# A nanobody against an Acidobacteriota lipoprotein-sorting protein

The starting design is a 116-residue nanobody modelled against an outer membrane lipoprotein-sorting protein from an Acidobacteriota bacterium. All structures and binding effects here are computed, and none has been tested experimentally.

Target: MTCAGTFRALAAAAVLGLGLAGDVPAQAQQKRDLSPDEVIRAFAAKESEFYQAWKQYTYRQIGEIRIVSYNGMPTRERLTLVSDVIFHDDGTREVKLVQKRGELRSVGWTTQDTDVINNLQPFALTAEELPRYNLKYEGKERVDELNCYVFSVKPKSTKGVDLGRYFDGKIWVDDTDLQIVRTVGRPVPQGSNNKFPEFETIRQVIDNQYWFPTWTHADDRLHFGGATAHVEETITYEQYKRFGSKATIDFSTTPADTPPKKPPEKPE

Starting design: QVQLVESGGGLVRTGGSLRLSCAASGSTSPIVIIKWYRQAPGLQREWIATIRFFGSKKYASSVEGRFTGSRENEETVYLYLNNLEPEDTAVYYCEVQGLKSFEYYWGQGTQVTVSS

A model of the two together, with the target as the first chain:
Amino acid sequence: MTCAGTFRALAAAAVLGLGLAGDVPAQAQQKRDLSPDEVIRAFAAKESEFYQAWKQYTYRQIGEIRIVSYNGMPTRERLTLVSDVIFHDDGTREVKLVQKRGELRSVGWTTQDTDVINNLQPFALTAEELPRYNLKYEGKERVDELNCYVFSVKPKSTKGVDLGRYFDGKIWVDDTDLQIVRTVGRPVPQGSNNKFPEFETIRQVIDNQYWFPTWTHADDRLHFGGATAHVEETITYEQYKRFGSKATIDFSTTPADTPPKKPPEKPE
Amino acid sequence: QVQLVESGGGLVRTGGSLRLSCAASGSTSPIVIIKWYRQAPGLQREWIATIRFFGSKKYASSVEGRFTGSRENEETVYLYLNNLEPEDTAVYYCEVQGLKSFEYYWGQGTQVTVSS
Repeated sequence: MTCAGTFRALAAAAVLGLGLAGDVPAQAQQKRDLSPDEVIRAFAAKESEFYQAWKQYTYRQIGEIRIVSYNGMPTRERLTLVSDVIFHDDGTREVKLVQKRGELRSVGWTTQDTDVINNLQPFALTAEELPRYNLKYEGKERVDELNCYVFSVKPKSTKGVDLGRYFDGKIWVDDTDLQIVRTVGRPVPQGSNNKFPEFETIRQVIDNQYWFPTWTHADDRLHFGGATAHVEETITYEQYKRFGSKATIDFSTTPADTPPKKPPEKPE
Repeated sequence: QVQLVESGGGLVRTGGSLRLSCAASGSTSPIVIIKWYRQAPGLQREWIATIRFFGSKKYASSVEGRFTGSRENEETVYLYLNNLEPEDTAVYYCEVQGLKSFEYYWGQGTQVTVSS
């Protein structure tokens, strides 16, 4: 996310996104921070728009899992999962495994463990989802060149729901675009043989409009069938392509040629 | 292909400071994670720090509060070593991970020697 491109998007979004009435020019809209409630309403609306847009893309998801030894060194145990992600007409998400390389002999990796990896990122804190959560404003924090409002996010209840149904953690909301750019947390509730790590996800701007997940990382001790292992998981989400629009609609010279910004990259 | 060079080691007295550098070149994707390790004579290499480009920094308990990682740009990360002790004498290595590549690269290391 350190990024020449990210910096400019910030200014443009701030000027355009505030439709306040009256004679106030767009520049005056930077006079103060928004209240926590104003920020929550804004990002929830943006998250709802993002979620609908996201379902019109295909992308490639690449997960690498490696076992880390007691002294913090990576072992030779590696598993790489390459998948294509599509959304069906009814909005359901399918992750189709394309290639699997390697194995994790010491932990007894199963298809359920793969399902956990495949589903760490698809959450969205839309206006529909948000009532299931308590949010607490934690202040502002800089993320690279962005200034962000930070919220703790905890489900109101996990009783009687499927494992991993909700998100428990923190979110960072850019103070200009009012969109989620970073999350850190874990899926809850967790079971006794639970493989839901604490994970960090970074989003980047795709098609100059929404912040899409591009990178997820977990470095956690997880329980596998009676054993605990130190596992490092990295997931990338790349080659976002809008499938509902057809190639003819995408005659724009920009989005098709621009890979997802490496966030961080340039920065970095 | 990525080339990775650690530098900045040297001889320093107890209580002194050094700045180590990790420079990565040739990457086709952004570097997003940099890890620091060290290997003292006769011991196994051990992890000491992880610097995530957009995320948190983490340190081994043996160095927390004394060592600080800092990312200066897309190609260079520093590790500031403060309040050095003779036990910090080691060869220091960095390892990098790129955004679109899961290949990990090591350099040759840089020697830090702390005299009593």

Numbering is sequential along each chain, with no antibody scheme. The binder's CDR loops lie across target strands bearing I202, W215, H217 and T234, while its framework holds the target's N71–P74 loop. Binder K35 and E95 form salt bridges with target E232 and R66, respectively.

Each candidate is built from the reference, the best design so far. Swapped residues are always the binder's, and their contact partners the target's.

## Across the binding loops

Should I to L at position 33, R to Y at 52, F to L at 54 and Y to R at 104 be expected to gain binding? I33 and R52 touch W215 and H217; F54 touches M1, D144 and I202; Y104 touches E64, R66 and R78.

No, predicted binding is neutral. L33 loses W215, Y52 keeps both partners, and L54 meets V143, R182 and I202. R104 pairs with E64 and E232 but nears positive R66, so gains and costs may cancel.

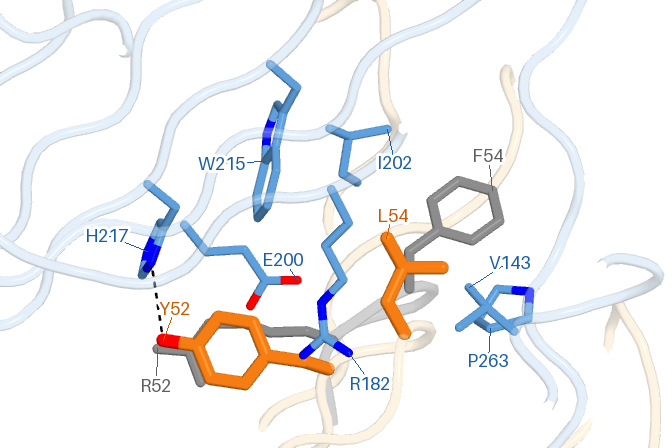
F to L at 54 and R to Y at 52 near target I202, W215 and H217, with old side chains gray, new ones orange and target residues blue. Here and below, any dashes link polar atoms that lie close in one sampled model; some don't hold up in repeat predictions, and the text doesn't count them.

Are R to Q at position 52, F to W at 54, Q to N at 97 and K to H at 100 predicted to strengthen or weaken binding? R52 hydrogen-bonds to H217, F54 rests on I202, Q97 hydrogen-bonds to T234, and K100 grazes E238.

They are predicted to weaken it. No reliable pose emerges, so contacts cannot explain why.

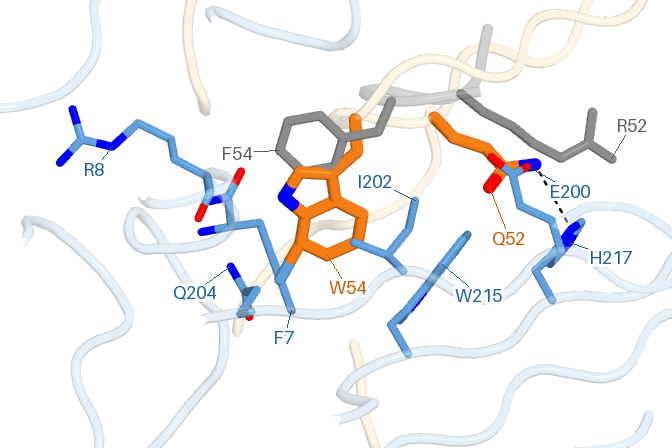
F to W at 54 and R to Q at 52 near target I202, W215 and H217.

How would the binder fare with P to Y at position 30, F to D at 53, F to M at 54 and Y to Q at 104? P30 and F53 lack steady partners, F54 touches I202, and Y104 lies against R66 and R78.

Likely worse than the reference. Its placement is uncertain, though removing three aromatic rings may cost packing.

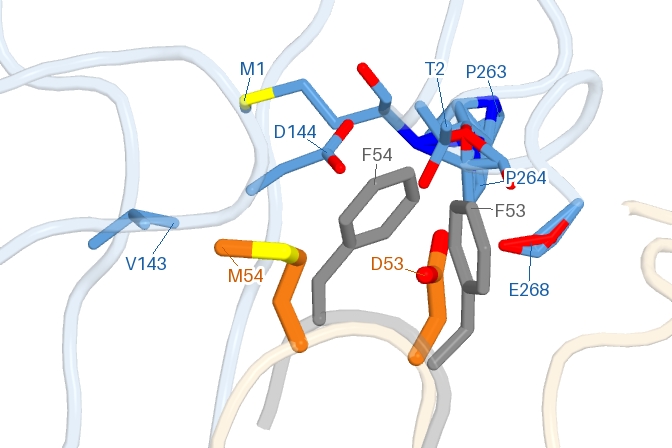
F to M at 54 and F to D at 53, overlaid on the earlier pose near target V143 and D144.

Does a candidate with F to Y at position 53, F to L at 54, G to K at 55 and Q to S at 97 retain, exceed or fall short of the reference's binding? F53 has no steady partner, F54 touches I202, G55 skims R182 and E200, and Q97 bonds to T234.

It is predicted to fall short. Without a dependable pose, the cause stays open.

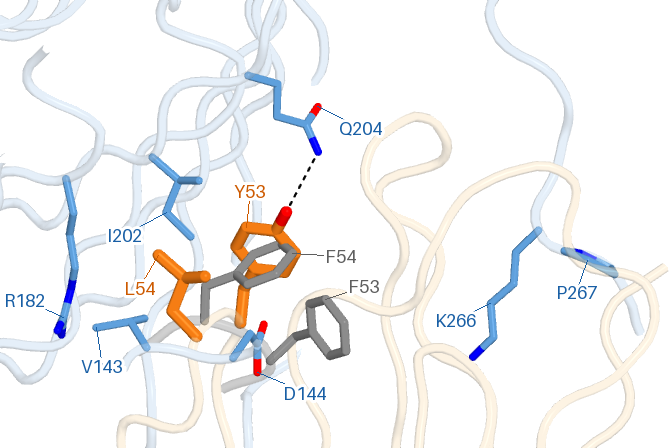
F to L at 54 and F to Y at 53 near target D144, R182 and I202.

What is the predicted consequence of K to D at position 35, F to I at 53, E to V at 95 and L to M at 99? K35 pairs with E232 and E95 with R66; F53 lacks a partner, and L99 touches W215.

A steep decline. No pose is trustworthy, but reversing one charge and removing another plausibly destroys both salt bridges.

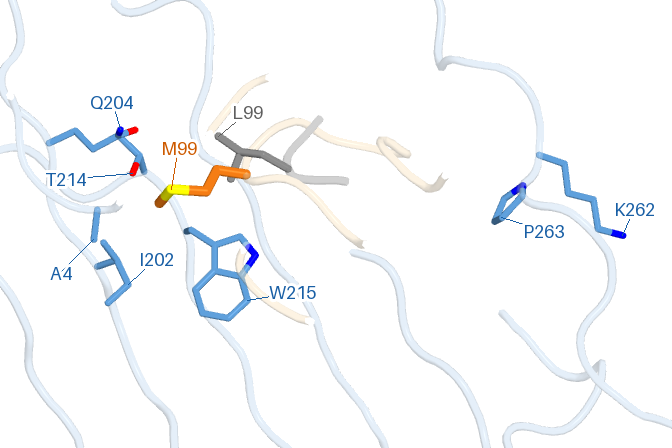
L to M at 99 near target T214 and W215.

## CDR2 and the patch around target H217

Should R to K at position 52 be expected to gain binding? R52 lies against W215 and H217, hydrogen-bonding to the latter.

Yes, the predicted gain is large, and this becomes the reference. K52 keeps H217 and adds a salt bridge to E200. The pose shifts, and binder Q44 bonds to target Y70. Both side chains are positive, so the shorter lysine probably just fits this acidic partner better.

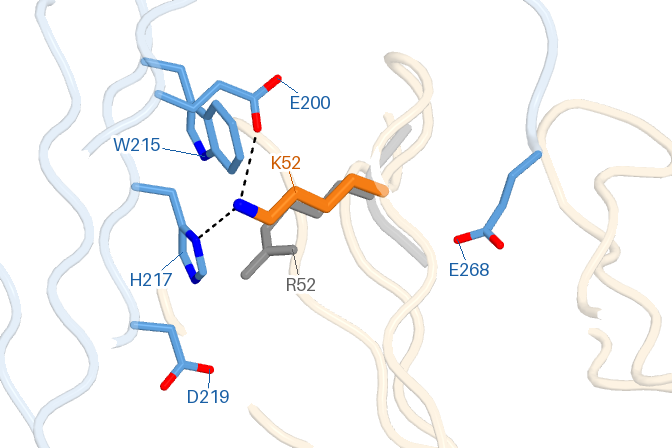
R to K at 52 near target E200, W215 and H217.

Are K to Y at position 52, F to W at 53, F to Y at 54 and F to Y at 102 predicted to strengthen or weaken binding? K52 holds E200 and H217, F53 lacks a partner, F54 touches I202, and F102 touches E64 and T234.

They are predicted to weaken it. Y54 adds V143 and D144, and Y102 trades T234 for I62. Y52 keeps H217 but forfeits the E200 salt bridge, a plausible cost.

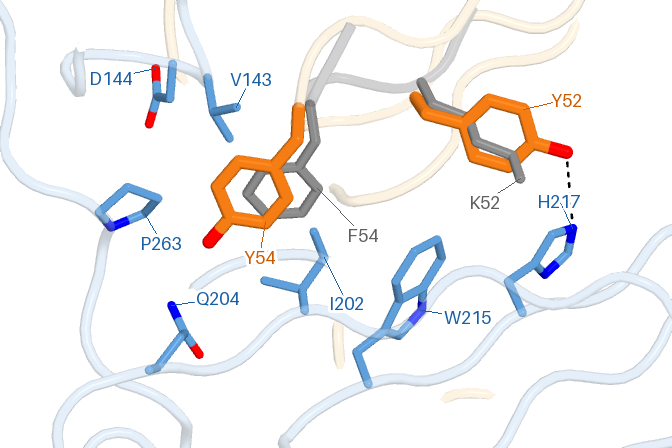
F to Y at 54 and K to Y at 52 near target D144, I202 and H217.

How would the binder fare with K to W at position 35, I to H at 51, K to S at 52 and S to W at 56? K35 pairs with E232 and K52 with E200; I51 lacks a partner, and S56 bonds to R182.

Likely on par with the reference. W35 and S52 hydrogen-bond to the same glutamates, W56 covers E200, H217 and D219, and binder K58 pairs with target D219. These contacts may offset the lost salt bridges.

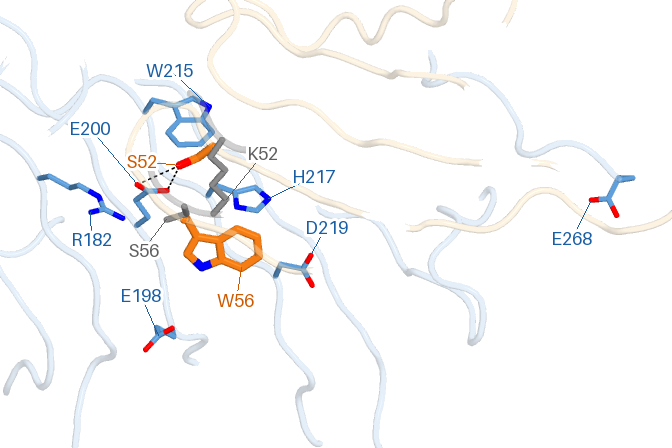
S to W at 56 and K to S at 52 near target E200, H217 and D219.

## CDR3 and its neighbouring loops

Does a candidate with V to L at position 32, F to L at 54, Q to L at 97 and L to R at 99 retain, exceed or fall short of the reference's binding? V32 and L99 touch W215, F54 touches I202, and Q97 bonds to T234.

It is predicted to exceed it and becomes the reference. L32 keeps W215, L54 spans D144, I202 and Q204, and L97 rests on T234. R99 pairs with E238 and bonds to the backbone of T214 and Y237. Broader contact may help, but no single swap can be credited.

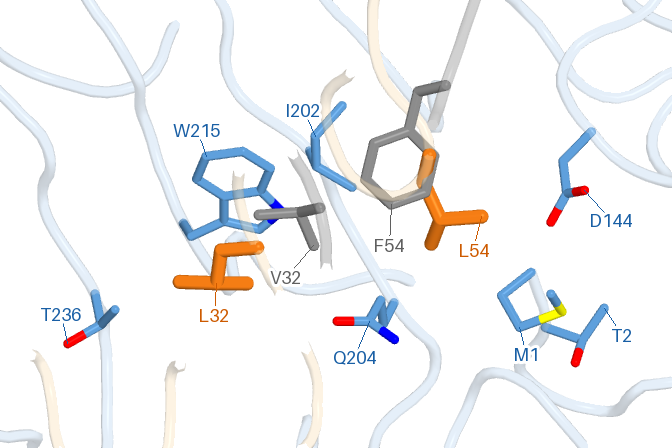
F to L at 54 and V to L at 32 near target I202, Q204 and W215.

What is the predicted consequence of F to L at position 102? F102 covers I62, E64, T234 and T236.

Essentially none. L102 keeps all but T234, suggesting that this spot needs no aromatic ring.

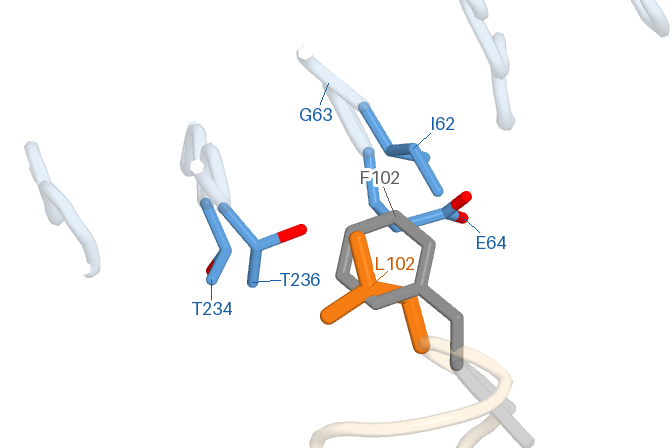
F to L at 102 near target I62, E64 and T236.

Should I to V at position 33, F to W at 53, L to V at 54 and S to A at 56 be expected to gain binding? I33 touches W215, H217 and T234; F53 touches W215; L54 spans D144, I202 and Q204; S56 bonds to E200.

No, a loss is predicted. V33 keeps only H217, V54 only I202, W53 has no steady partner, and A56 loses the E200 bonds. The three smaller side chains probably leave the interface underfilled.

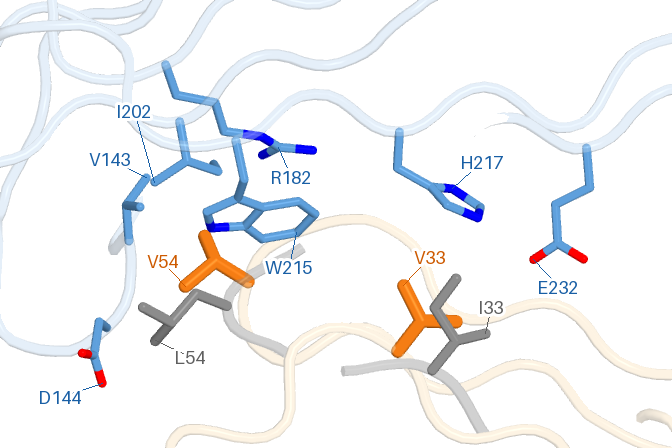
L to V at 54 and I to V at 33 near target I202, W215 and H217.

Are G to L at position 55, S to D at 56, E to D at 95 and R to M at 99 predicted to strengthen or weaken binding? G55 skims R182, E200 and I202; S56 bonds to E200; E95 pairs with R66; R99 reaches T214 and E238.

They are predicted to weaken it greatly. D95 keeps R66, but D56 and M99 lack firm partners. L55 presses in between R182 and W215, and the framework loses its backbone bonds to target N71. Added bulk and an acid near target E200 may displace the binder.

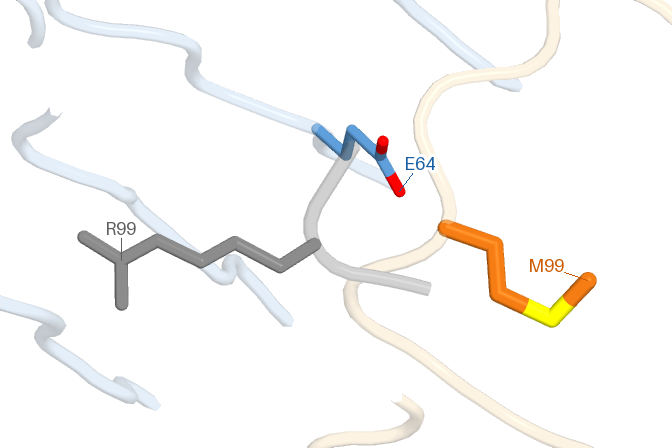
R to M at 99 near target E64, with the old binder overlaid on the new pose.

How would the binder fare with T to I at position 28, I to A at 34, G to D at 98 and F to M at 102? Only F102 has steady partners: I62, E64, T234 and T236.

Likely better, and this becomes the reference. M102 loses T234 but adds a backbone hydrogen bond to R78. The other three still make no steady contact and might reshape the loops, so the source of the gain is unclear.

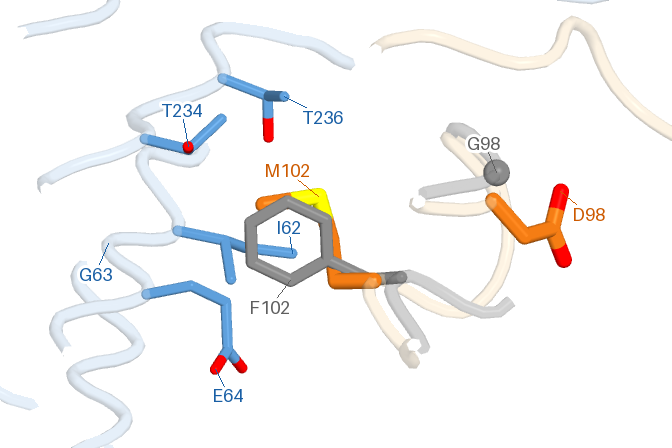
F to M at 102 and G to D at 98 near target I62, E64 and T236.

Does R to A at position 99 retain, exceed or fall short of the reference's binding? R99 bonds to the T214 backbone and touches T236.

It is predicted to retain it. A99 has no steady partner, while binder F53 and M102 settle onto target W215 and T234. The arginine appears dispensable here.

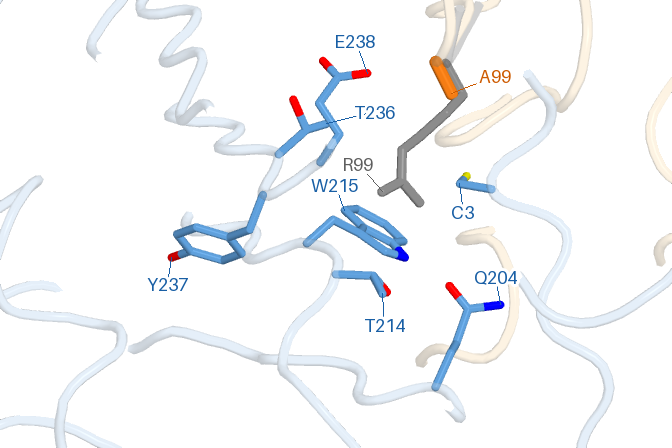
R to A at 99 near target T214, T236 and E238.

What is the predicted consequence of F to K at position 53, R to P at 99, M to L at 102 and E to D at 103? F53 bonds to W215 through its backbone, R99 reaches T214, M102 covers I62, E64 and T236, and E103 pairs with R78.

A decline. K53 only brushes the target, P99 has no steady partner, and L102 loses E64 and T236. D103 may be too short for the R78 salt bridge.

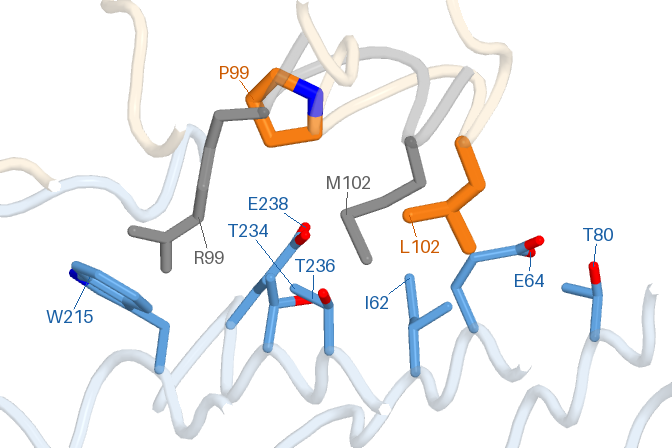
M to L at 102 and R to P at 99 near target I62, E64 and T236.

Should P to N at position 30, F to P at 53, L to F at 54 and R to A at 99 be expected to gain binding? P30 lacks a partner, F53 bonds to W215, L54 spans D144, I202 and Q204, and R99 reaches T214.

No, predicted binding is neutral. N30 and A99 lack steady contacts, but P53 rests on W215 and F54 keeps all three partners, which probably preserves the fit.

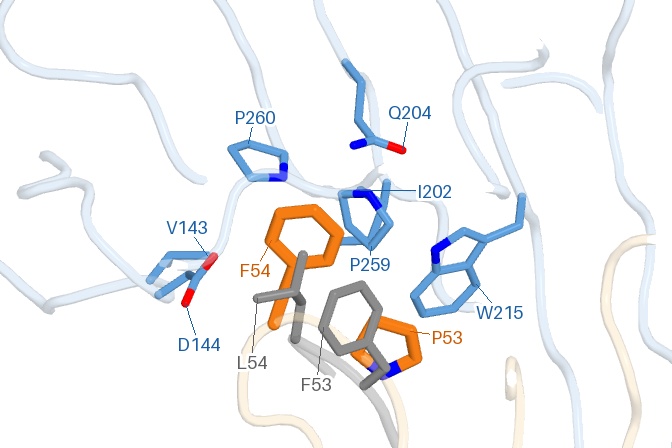
L to F at 54 and F to P at 53 near target D144, I202 and W215.

## What the target wants

The best design carries I28, L32, A34, K52, L54, L97, D98, R99 and M102. It is predicted to bind far better than the start, with a confidently modelled interface.

Final design: QVQLVESGGGLVRTGGSLRLSCAASGSISPILIAKWYRQAPGLQREWIATIKFLGSKKYASSVEGRFTGSRENEETVYLYLNNLEPEDTAVYYCEVLDRKSMEYYWGQGTQVTVSS

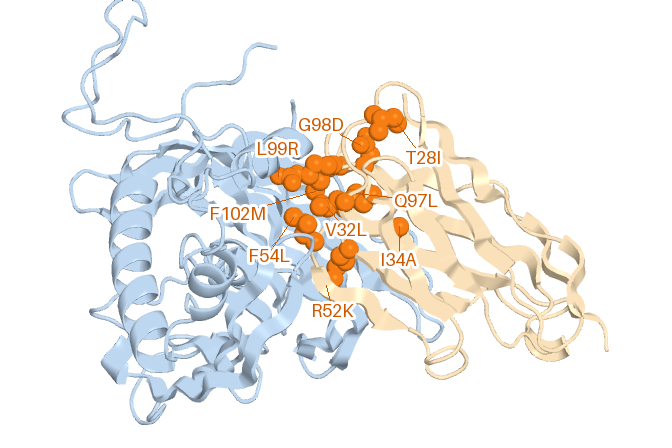
The final complex, target pale blue and binder pale orange, with side chains that differ from the start as orange spheres.

The predictions most clearly favor lysine at binder position 52, reaching target E200 and H217. They also favor designs with sizeable hydrophobic residues at 32 and 33 against target W215 and H217, leucine or phenylalanine at 54 against I202, leucine at 97 against T234, and methionine at 102 against I62. Position 99 tolerates alanine.

The best model retains binder K35, E95 and E103, paired with target E232, R66 and R78, along with binder S56's bonds to target E200 and the framework's hold on the target's N71–P74 loop. The predictions disfavor removing the salt bridges without replacement contacts, shrinking 33 and 54 together, and putting bulk at 55 or an acid at 56, though each warning comes from combined swaps.